Fitting a nanobody to a DUF2188 protein

How do you cover a patch of protein that is partly oily and partly polar? This site, on a DUF2188 domain-containing protein from Pseudomonadota, combines strands bearing aromatic rings with a helical stretch rich in threonine, serine and other polar side chains. A binder has to match the shape of both, and every polar group it buries gives up contact with water.

The target sequence: MARAQYFVVHHQGQWKISFDGKHYGPYDTQKAAIKVAVETAHTSGKNGHDAQVLVQGTDSKFRTEWTYGNDPYPPKG

The starting binder, a 120-residue nanobody: QVQLQESGGGLVQPGGSLRLSCAASGSYFFDYSFGWYRQAPGKQREQVATIGINGNTNYADSVKGRFTISRDNAKNTVYLQMNSLKPEDTAVYYCNARFVLVTNPGDSSWGQGTQVTVSS

Folding the sequences together gives this model.
């Protein structure tokens, strides 16, 4: 199964989710975008994808925020 | 985007059954919701049945108890089992796919349609 990676990015002044070369959104906050990305990734994982969420920081570097099978759902916080 | 190919349409007698298939190609079949829609001549296209990424289904009142939508994620295929067919079910049936992150209904994918004719 191909890995499903949902990237939470700051794009054109807005928070968006990047997946498979497309941007979805916008979202009012990074937290709002992360919530949707994790919900989506959880569904992908339940359907057999190796799914994760990565979040762009202020330094433009990505961190792994949530991984299906390694992190609880719903996420704490 | 996902590409959709319908099959299984045809001519059937009232009270008969047909099973429509919608083969999906492309990546991430599991992350799409699907629906069957139909359009009879001179009428607007109407929703018949939908199936979500979690398997949740919804049906038009006119087909409840007679039609069943299902998905086979291993075969990348969506089905519409149509039982107890009536002449008013005559229409072109279309498969529709919508990616989970899409919020605008116009950003979905359609198949070419398959004709179902219910007549004696």
């Amino acid at each position: 199964m191909a890995r499903a990676q949902y990237f939470v990015v700051h794009h054109q002044g807005q928070w968006k989710i990047s997946f498979d070369g497309k941007h979805y959104g916008p979202y009012d906050t990074q937290k709002a975008a992360i919530k949707v990305a994790v919900e989506t990734a959880h569904t992908s994982g339940k359907n057999g994808h190796d799914a994760q969420v990565l979040v762009q920081g202020t330094d433009s570097k990505f961190r792994t925020e949530w991984t299906y099978g390694n992190d609880p759902y719903p996420p704490k916080g | 985007q996902v590409q959709l190919q319908e099959s299984g349409g045809g001519l059937v007698q009232p009270g008969g059954s047909l099973r429509l298939s919608c083969a999906a190609s492309g990546s991430y079949f599991f992350d799409y919701s699907f629906g069957w829609y139909r359009q009879a001549p001179g009428k607007q296209r109407e929703q018949v049945a939908t199936i979500g990424i979690n398997g949740n289904t919804n049906y038009a009142d006119s087909v409840k108890g007679r039609f069943t939508i299902s998905r086979d994620n291993a075969k990348n295929t969506v089905y519409l089992q149509m039982n107890s067919l009536k002449p008013e079910d005559t229409a072109v049936y279309y498969c529709n796919a919508r990616f989970v992150l899409v919020t605008n209904p116009g950003d979905s994918s359609w198949g070419q349609g398959t004709q179902v004719t219910v007549s004696s």

All structures and effects on binding described here are computed predictions, and none has been measured. Residues are numbered sequentially along each chain, without an antibody numbering scheme.

The starting nanobody meets the site with its binding loops, CDR1, CDR2 and CDR3. A script chooses the mutations, and each variant is made from, and compared with, the best design so far, called the parent.

Does the F99L variant bind the target less well than the parent? Result: Yes, it is predicted to bind less well. In the parent, F99 of CDR3 rests against the rings of target F19 and Y24. Leucine is still hydrophobic but lacks a flat aromatic face, which may be what those rings need. The variant cannot be placed reliably on the target, and F99 stays.

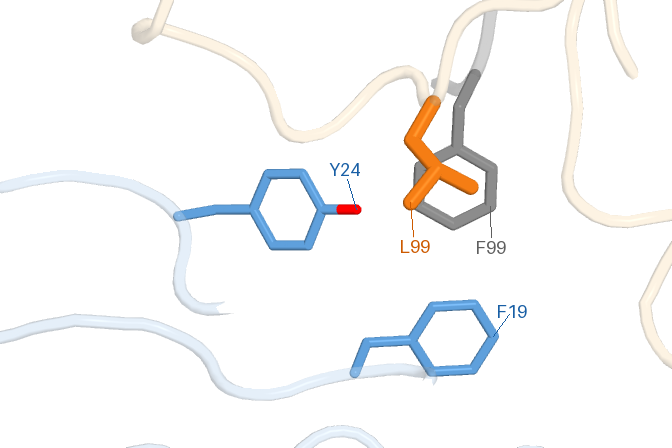
F99L beside target F19 and Y24, with the old side chain in gray, the new one in orange and target residues in blue. The close-ups each come from a single predicted structure, whose polar contacts are dashed; only those that persist from model to model count as bonds in the text.

Is Y28F an upgrade over the parent? Result: No, it is a predicted sideways move. Y28 in CDR1 lies against target F19, D20 and H49. Phenylalanine, the same ring without the hydroxyl, keeps F19 and H49 and trades D20 for target A2, R3 and A4. The hydroxyl seems dispensable in this parent, but removing it gains nothing, so Y28 remains.

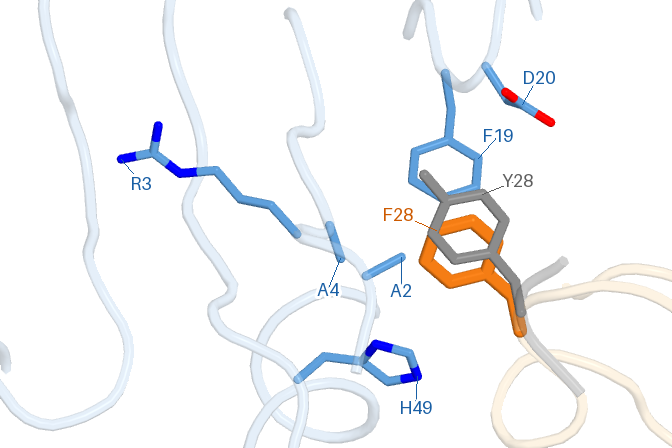
Y28F with target A2, R3, A4, F19, D20 and H49.

Could F30L boost the binder's affinity? Result: No, predicted binding stays about level. F30 in CDR1 touches target N47 and H49, and its backbone forms a hydrogen bond to N47. Leucine may be an adequate hydrophobic substitute, although the variant's position is too uncertain to show whether those contacts survive. The parent is unchanged.

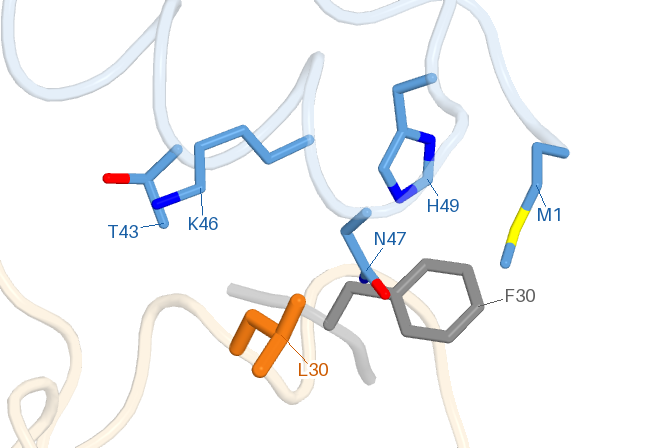
F30L with target M1, T43, K46, N47 and H49.

What effect does D31K have on binding? Result: Unfavourable, as modelled binding suffers. D31 in CDR1 forms hydrogen bonds with target Y6 and S44. Lysine reverses the charge and cannot accept hydrogen bonds as aspartate does. No clear bound arrangement emerges, but a long, positively charged side chain plausibly fits poorly here. The mutation is dropped.

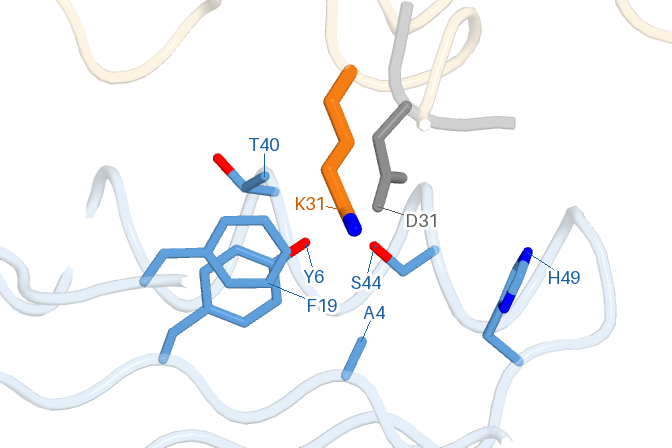
D31K with target A4, Y6, F19, T40, S44 and H49.

After F99E, does the binder hold the target more or less tightly? Result: Less tightly, the prediction suggests. The CDR3 ring that meets target F19 and Y24 becomes a flexible, negatively charged side chain. Its placement is unresolved, but those aromatic neighbours would probably offer a carboxylate little in return for the water it loses. F99 is retained.

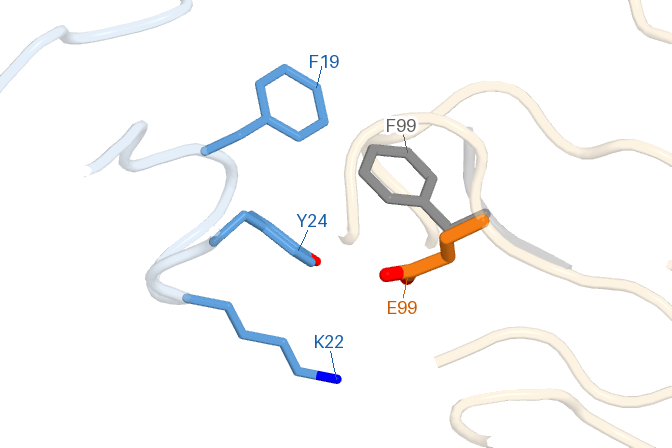
F99E laid onto the parent's pose, with target F19, K22 and Y24.

Is L101S favourable or unfavourable for binding? Result: Unfavourable, as computed. L101 in CDR3 nestles among target Y6, I17, Y24 and T40, touching both strand and helix. Serine is short and polar, so it would probably leave this largely hydrophobic space unfilled. The variant has no dependable bound structure, and the parent keeps its leucine.

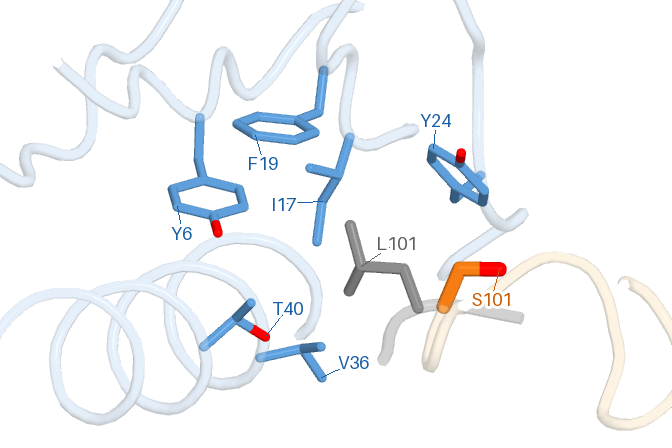
L101S laid onto the parent's pose, with target Y6, I17, F19, Y24, V36 and T40.

Does the S33H variant bind less well than the parent? Result: No, it is expected to bind about as well. S33 in CDR1 has no consistent contact with the target, which may be why a much larger side chain makes little difference. The histidine's place in the complex is uncertain, and the mutation is not carried forward.

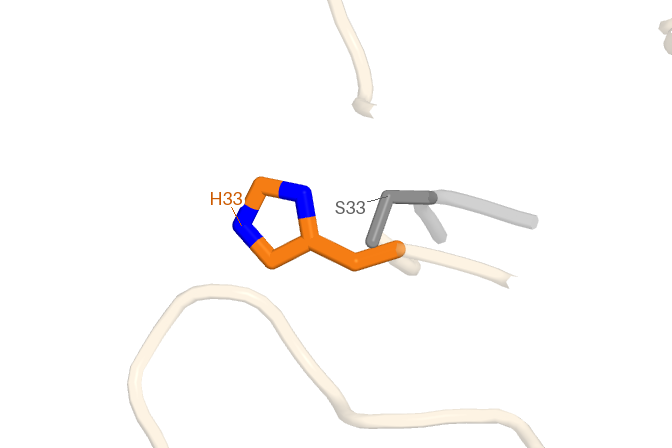
S33H, with no target residue close enough to be drawn.

Is Y28N an upgrade for binding? Result: No, it is a predicted downgrade. Asparagine removes the CDR1 ring that leans on target F19, D20 and H49, and no trustworthy picture of new contacts emerges. Since phenylalanine is tolerated here, the likely loss is the ring's broad surface, which a small amide cannot supply. Y28 stays.

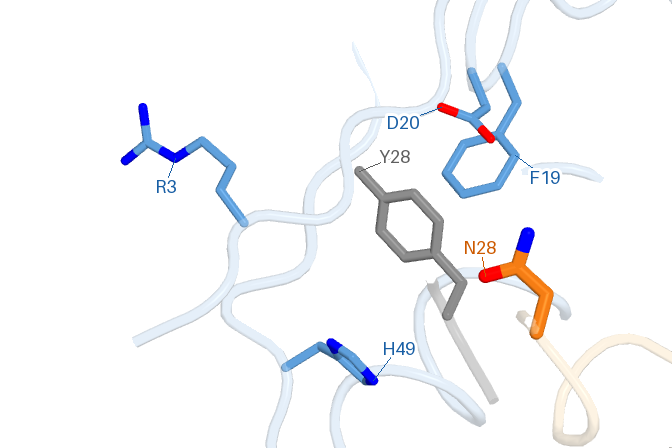
Y28N with target R3, F19, D20 and H49.

Could V102Y strengthen binding? Result: No, it is expected to weaken it. V102 in CDR3 sits against target Y24. A tyrosine could in principle stack on that ring, but the variant settles into no convincing arrangement. The larger side chain may be hard to accommodate where compact valine fits, and it is not kept.

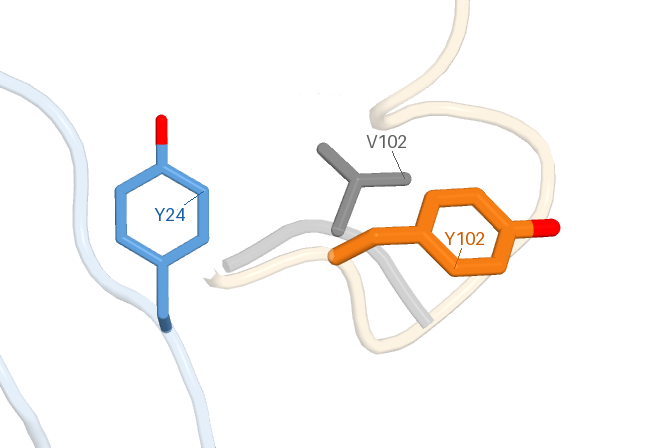
V102Y beside target Y24.

How does V102Q affect binding? Result: The effect is neutral, with predicted binding essentially unaltered. Glutamine replaces the CDR3 valine next to target Y24 with a flexible, polar but uncharged side chain. Its own contacts cannot be assigned, yet the outcome suggests that this position does not strictly need a hydrophobic residue. The parent keeps V102.

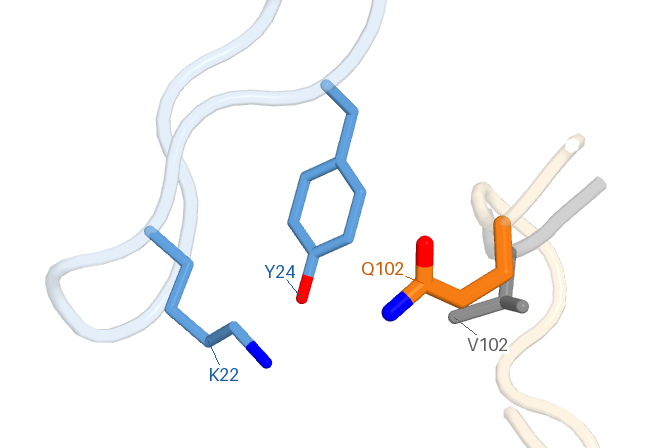
V102Q with target K22 and Y24.

After F99W, is the target bound more or less tightly? Result: Less tightly, according to the prediction. Tryptophan keeps the aromatic character of the CDR3 residue facing target F19 and Y24, but how this variant docks is unclear. With leucine and glutamate also falling short, the position seems to prefer phenylalanine's particular size and shape. The parent stands.

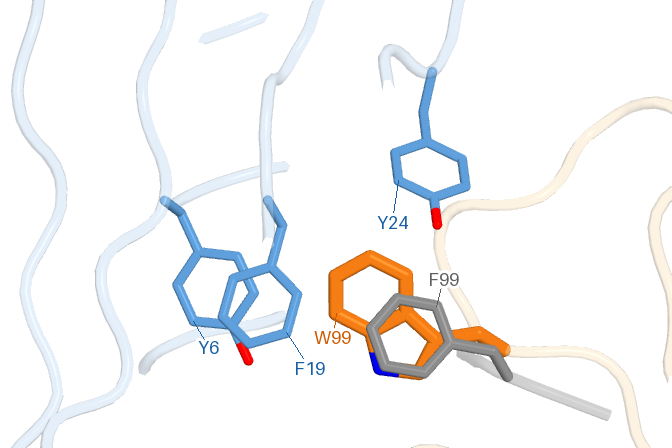
F99W with target Y6, F19 and Y24.

Is V100A favourable or unfavourable? Result: Favourable, with a large predicted gain. V100 in CDR3 only grazes target T40, and alanine makes similarly faint contact with V36 and T40. The clearer changes are in CDR1: binder F30 gains contact with target T43 and S44, binder D31 meets target T40, and binder Y28 leaves target H49.

Alanine's own contacts do not explain the gain. One reading is that trimming the valine lets the loops settle more closely against the helix. The V100A variant becomes the parent.

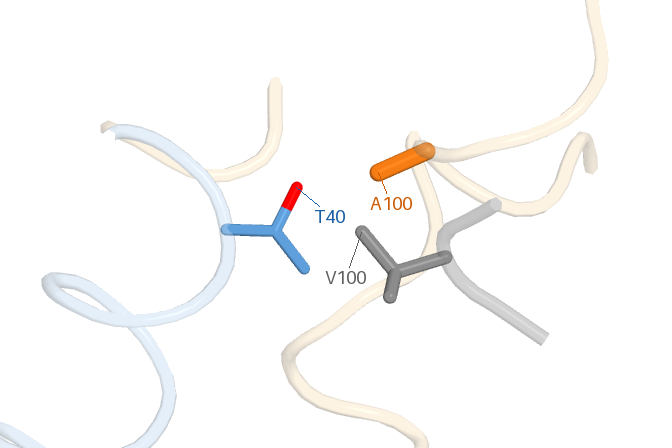
V100A beside target T40.

Does the F30Q variant bind less well than this parent? Result: Yes, far less well in the prediction. F30 in CDR1 now spreads across target T43, S44, N47 and H49. Those polar neighbours might seem to invite glutamine, yet the variant finds no well-defined position. Given that leucine is tolerated in the earlier parent, nonpolar bulk appears more useful here than an amide. F30 stays.

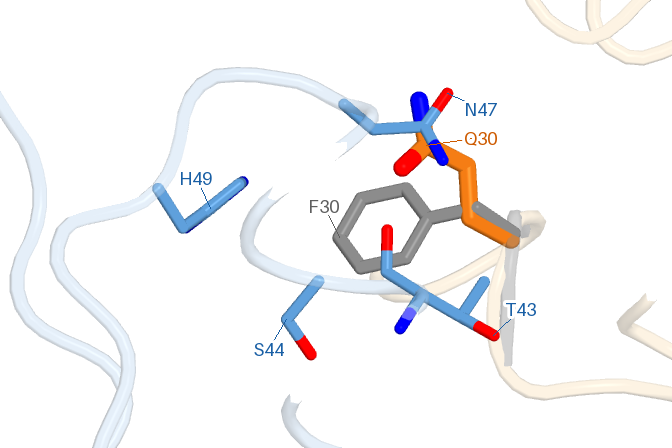
F30Q laid onto the parent's pose, with target T43, S44, N47 and H49.

Is D31L an upgrade over the parent? Result: Yes, it is a predicted upgrade. D31 in CDR1 forms hydrogen bonds with target Y6 and S44 and touches T40. Leucine gives up those bonds and lies against target F19, T40 and T43. Elsewhere, binder Y28 gains a hydrogen bond to target D20, and binder T103 gains one to the backbone of target P26.

Threonine carries a methyl group as well as a hydroxyl, so this patch is oilier than it first looks. Leucine may cover it without the cost of burying a charge, which would also fit the poor showing of lysine. D31L joins V100A in the parent.

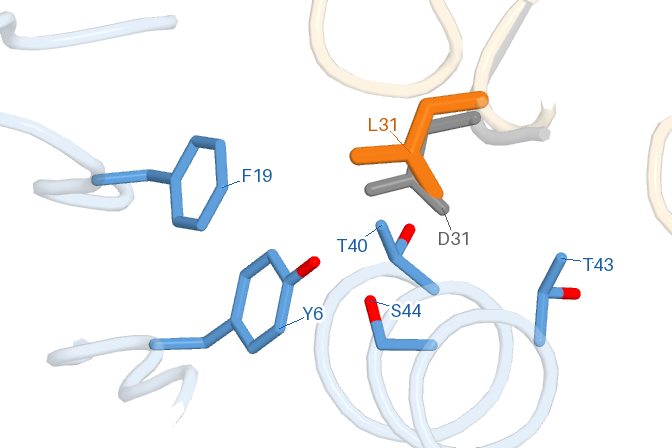
D31L with target Y6, F19, T40, T43 and S44.

Could T103W boost affinity for the target? Result: No, it lowers the predicted affinity. T103 in CDR3 forms hydrogen bonds to the target backbone at G25 and P26 and rests against G25 and Y27. Tryptophan keeps Y27 and reaches target V36, but loses the backbone bonds. The added hydrophobic contact apparently does not repay that loss, so T103 remains.

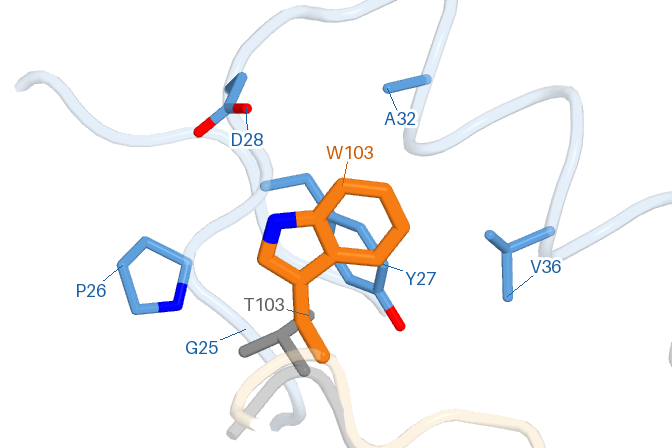
T103W with target G25, P26, Y27, D28, A32 and V36.

What does F99W do to binding in the current parent? Result: It is strongly unfavourable, with far weaker predicted binding. Tryptophan contacts target F19 and Y24, just as phenylalanine does. However, the hydrogen bonds from binder Y28 to target D20 and from binder T103 to the backbone of target P26 disappear. The larger ring in CDR3 may nudge other parts of the interface out of alignment. F99 is kept.

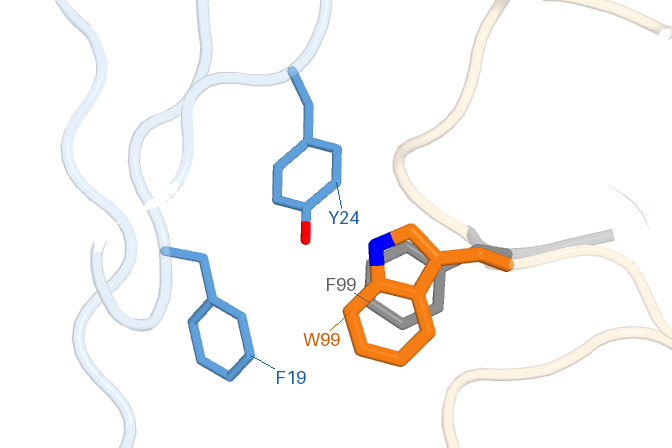
F99W with target F19 and Y24.

After V102D, does the binder grip more or less firmly? Result: Less firmly, as modelled. Valine in CDR3 sits against target Y24, whereas aspartate only brushes it, and binder T103 loses its hydrogen bond to the backbone of target P26. Because neutral glutamine is tolerated in an earlier parent, the charge or a disturbance of the loop is a likelier cause than polarity alone. The mutation is set aside.

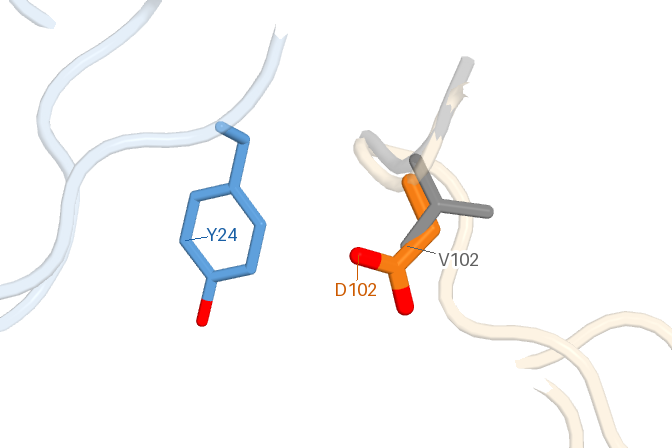
V102D beside target Y24.

Is L101Q favourable or unfavourable for binding? Result: Unfavourable, with a large predicted loss. L101 in CDR3 is now surrounded by target Y6, I17, F19, Y24 and T40, and its backbone forms a hydrogen bond to target Y27. The variant cannot be positioned with confidence. Glutamine is much closer to leucine in size than serine is, so the two results together suggest that nonpolar character matters here. L101 stays.

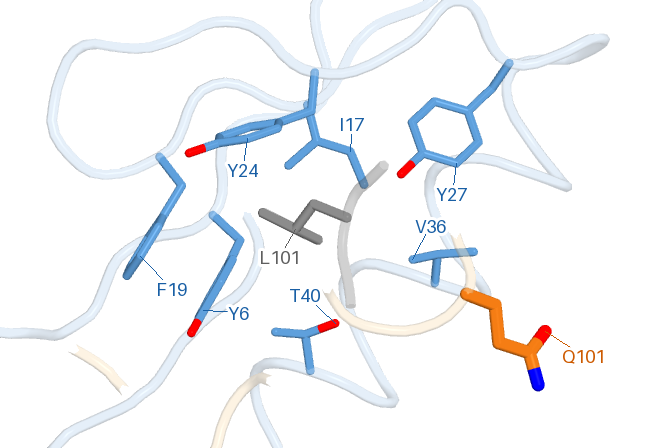
L101Q laid onto the parent's pose, with target Y6, I17, F19, Y24, Y27, V36 and T40.

Does the V102T variant bind less well than the parent? Result: No, it is predicted to bind about as well. Threonine keeps the branched shape of this CDR3 valine, with a hydroxyl in place of a methyl group. Contact with target Y24 becomes marginal, and I53 in the binder's CDR2 loses contact with target E39, but neither change appears costly. The parent is retained.

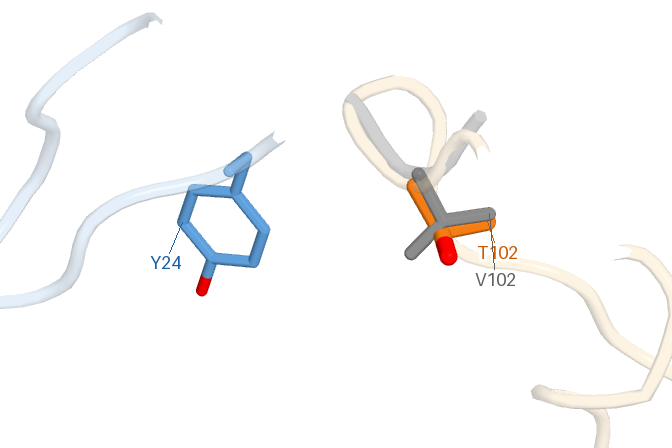
V102T beside target Y24.

The best design overall is V100A+D31L. It is predicted to bind far better than the starting nanobody, with moderate confidence in the modelled interface.

Its sequence: QVQLQESGGGLVQPGGSLRLSCAASGSYFFLYSFGWYRQAPGKQREQVATIGINGNTNYADSVKGRFTISRDNAKNTVYLQMNSLKPEDTAVYYCNARFALVTNPGDSSWGQGTQVTVSS

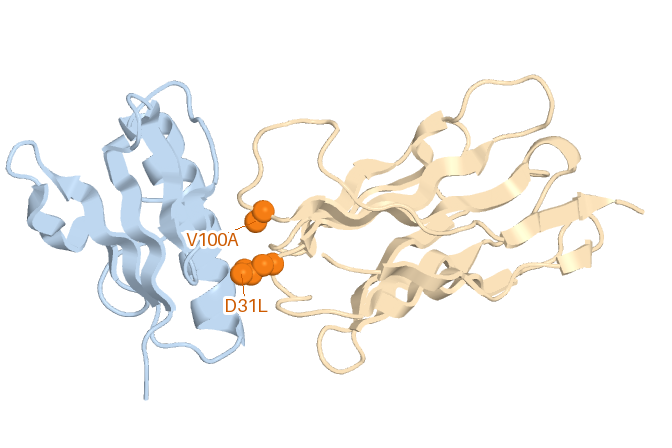
The whole final complex, with the target in pale blue, the binder in pale orange and the side chains changed by V100A+D31L as orange spheres.

What does this target want from a binder? The predictions favour closely fitted hydrophobic side chains over its aromatic strands. Binder L101 sits among target Y6, I17, F19, Y24 and T40, and both polar replacements lower predicted binding. Binder F99 covers target F19 and Y24 and outperforms leucine, glutamate and tryptophan, so being hydrophobic or aromatic does not seem to be enough. Between them, at position 100, alanine is strongly preferred to valine even though it hardly meets the target.

In CDR1, the predictions favour an aromatic ring at position 28 near target F19 and D20, a sizeable hydrophobic residue at 30 against target S44, N47 and H49, and leucine over aspartate or lysine at 31, beside target F19, T40 and T43. I53 in CDR2 adds contact with target E39 and T43, though no variant tests it.

Further along CDR3, the favoured chemistry can be more polar. Position 102 accepts valine, threonine or glutamine, but fares worse with tyrosine or aspartate. At 103, threonine, with its hydrogen bonds to the target backbone, is preferred to tryptophan. On these predictions, the things to avoid are polar side chains in place of the binder's packing residues at 28, 30 and 101, charges at 31, 99 and 102, and oversized rings at 99, 102 and 103.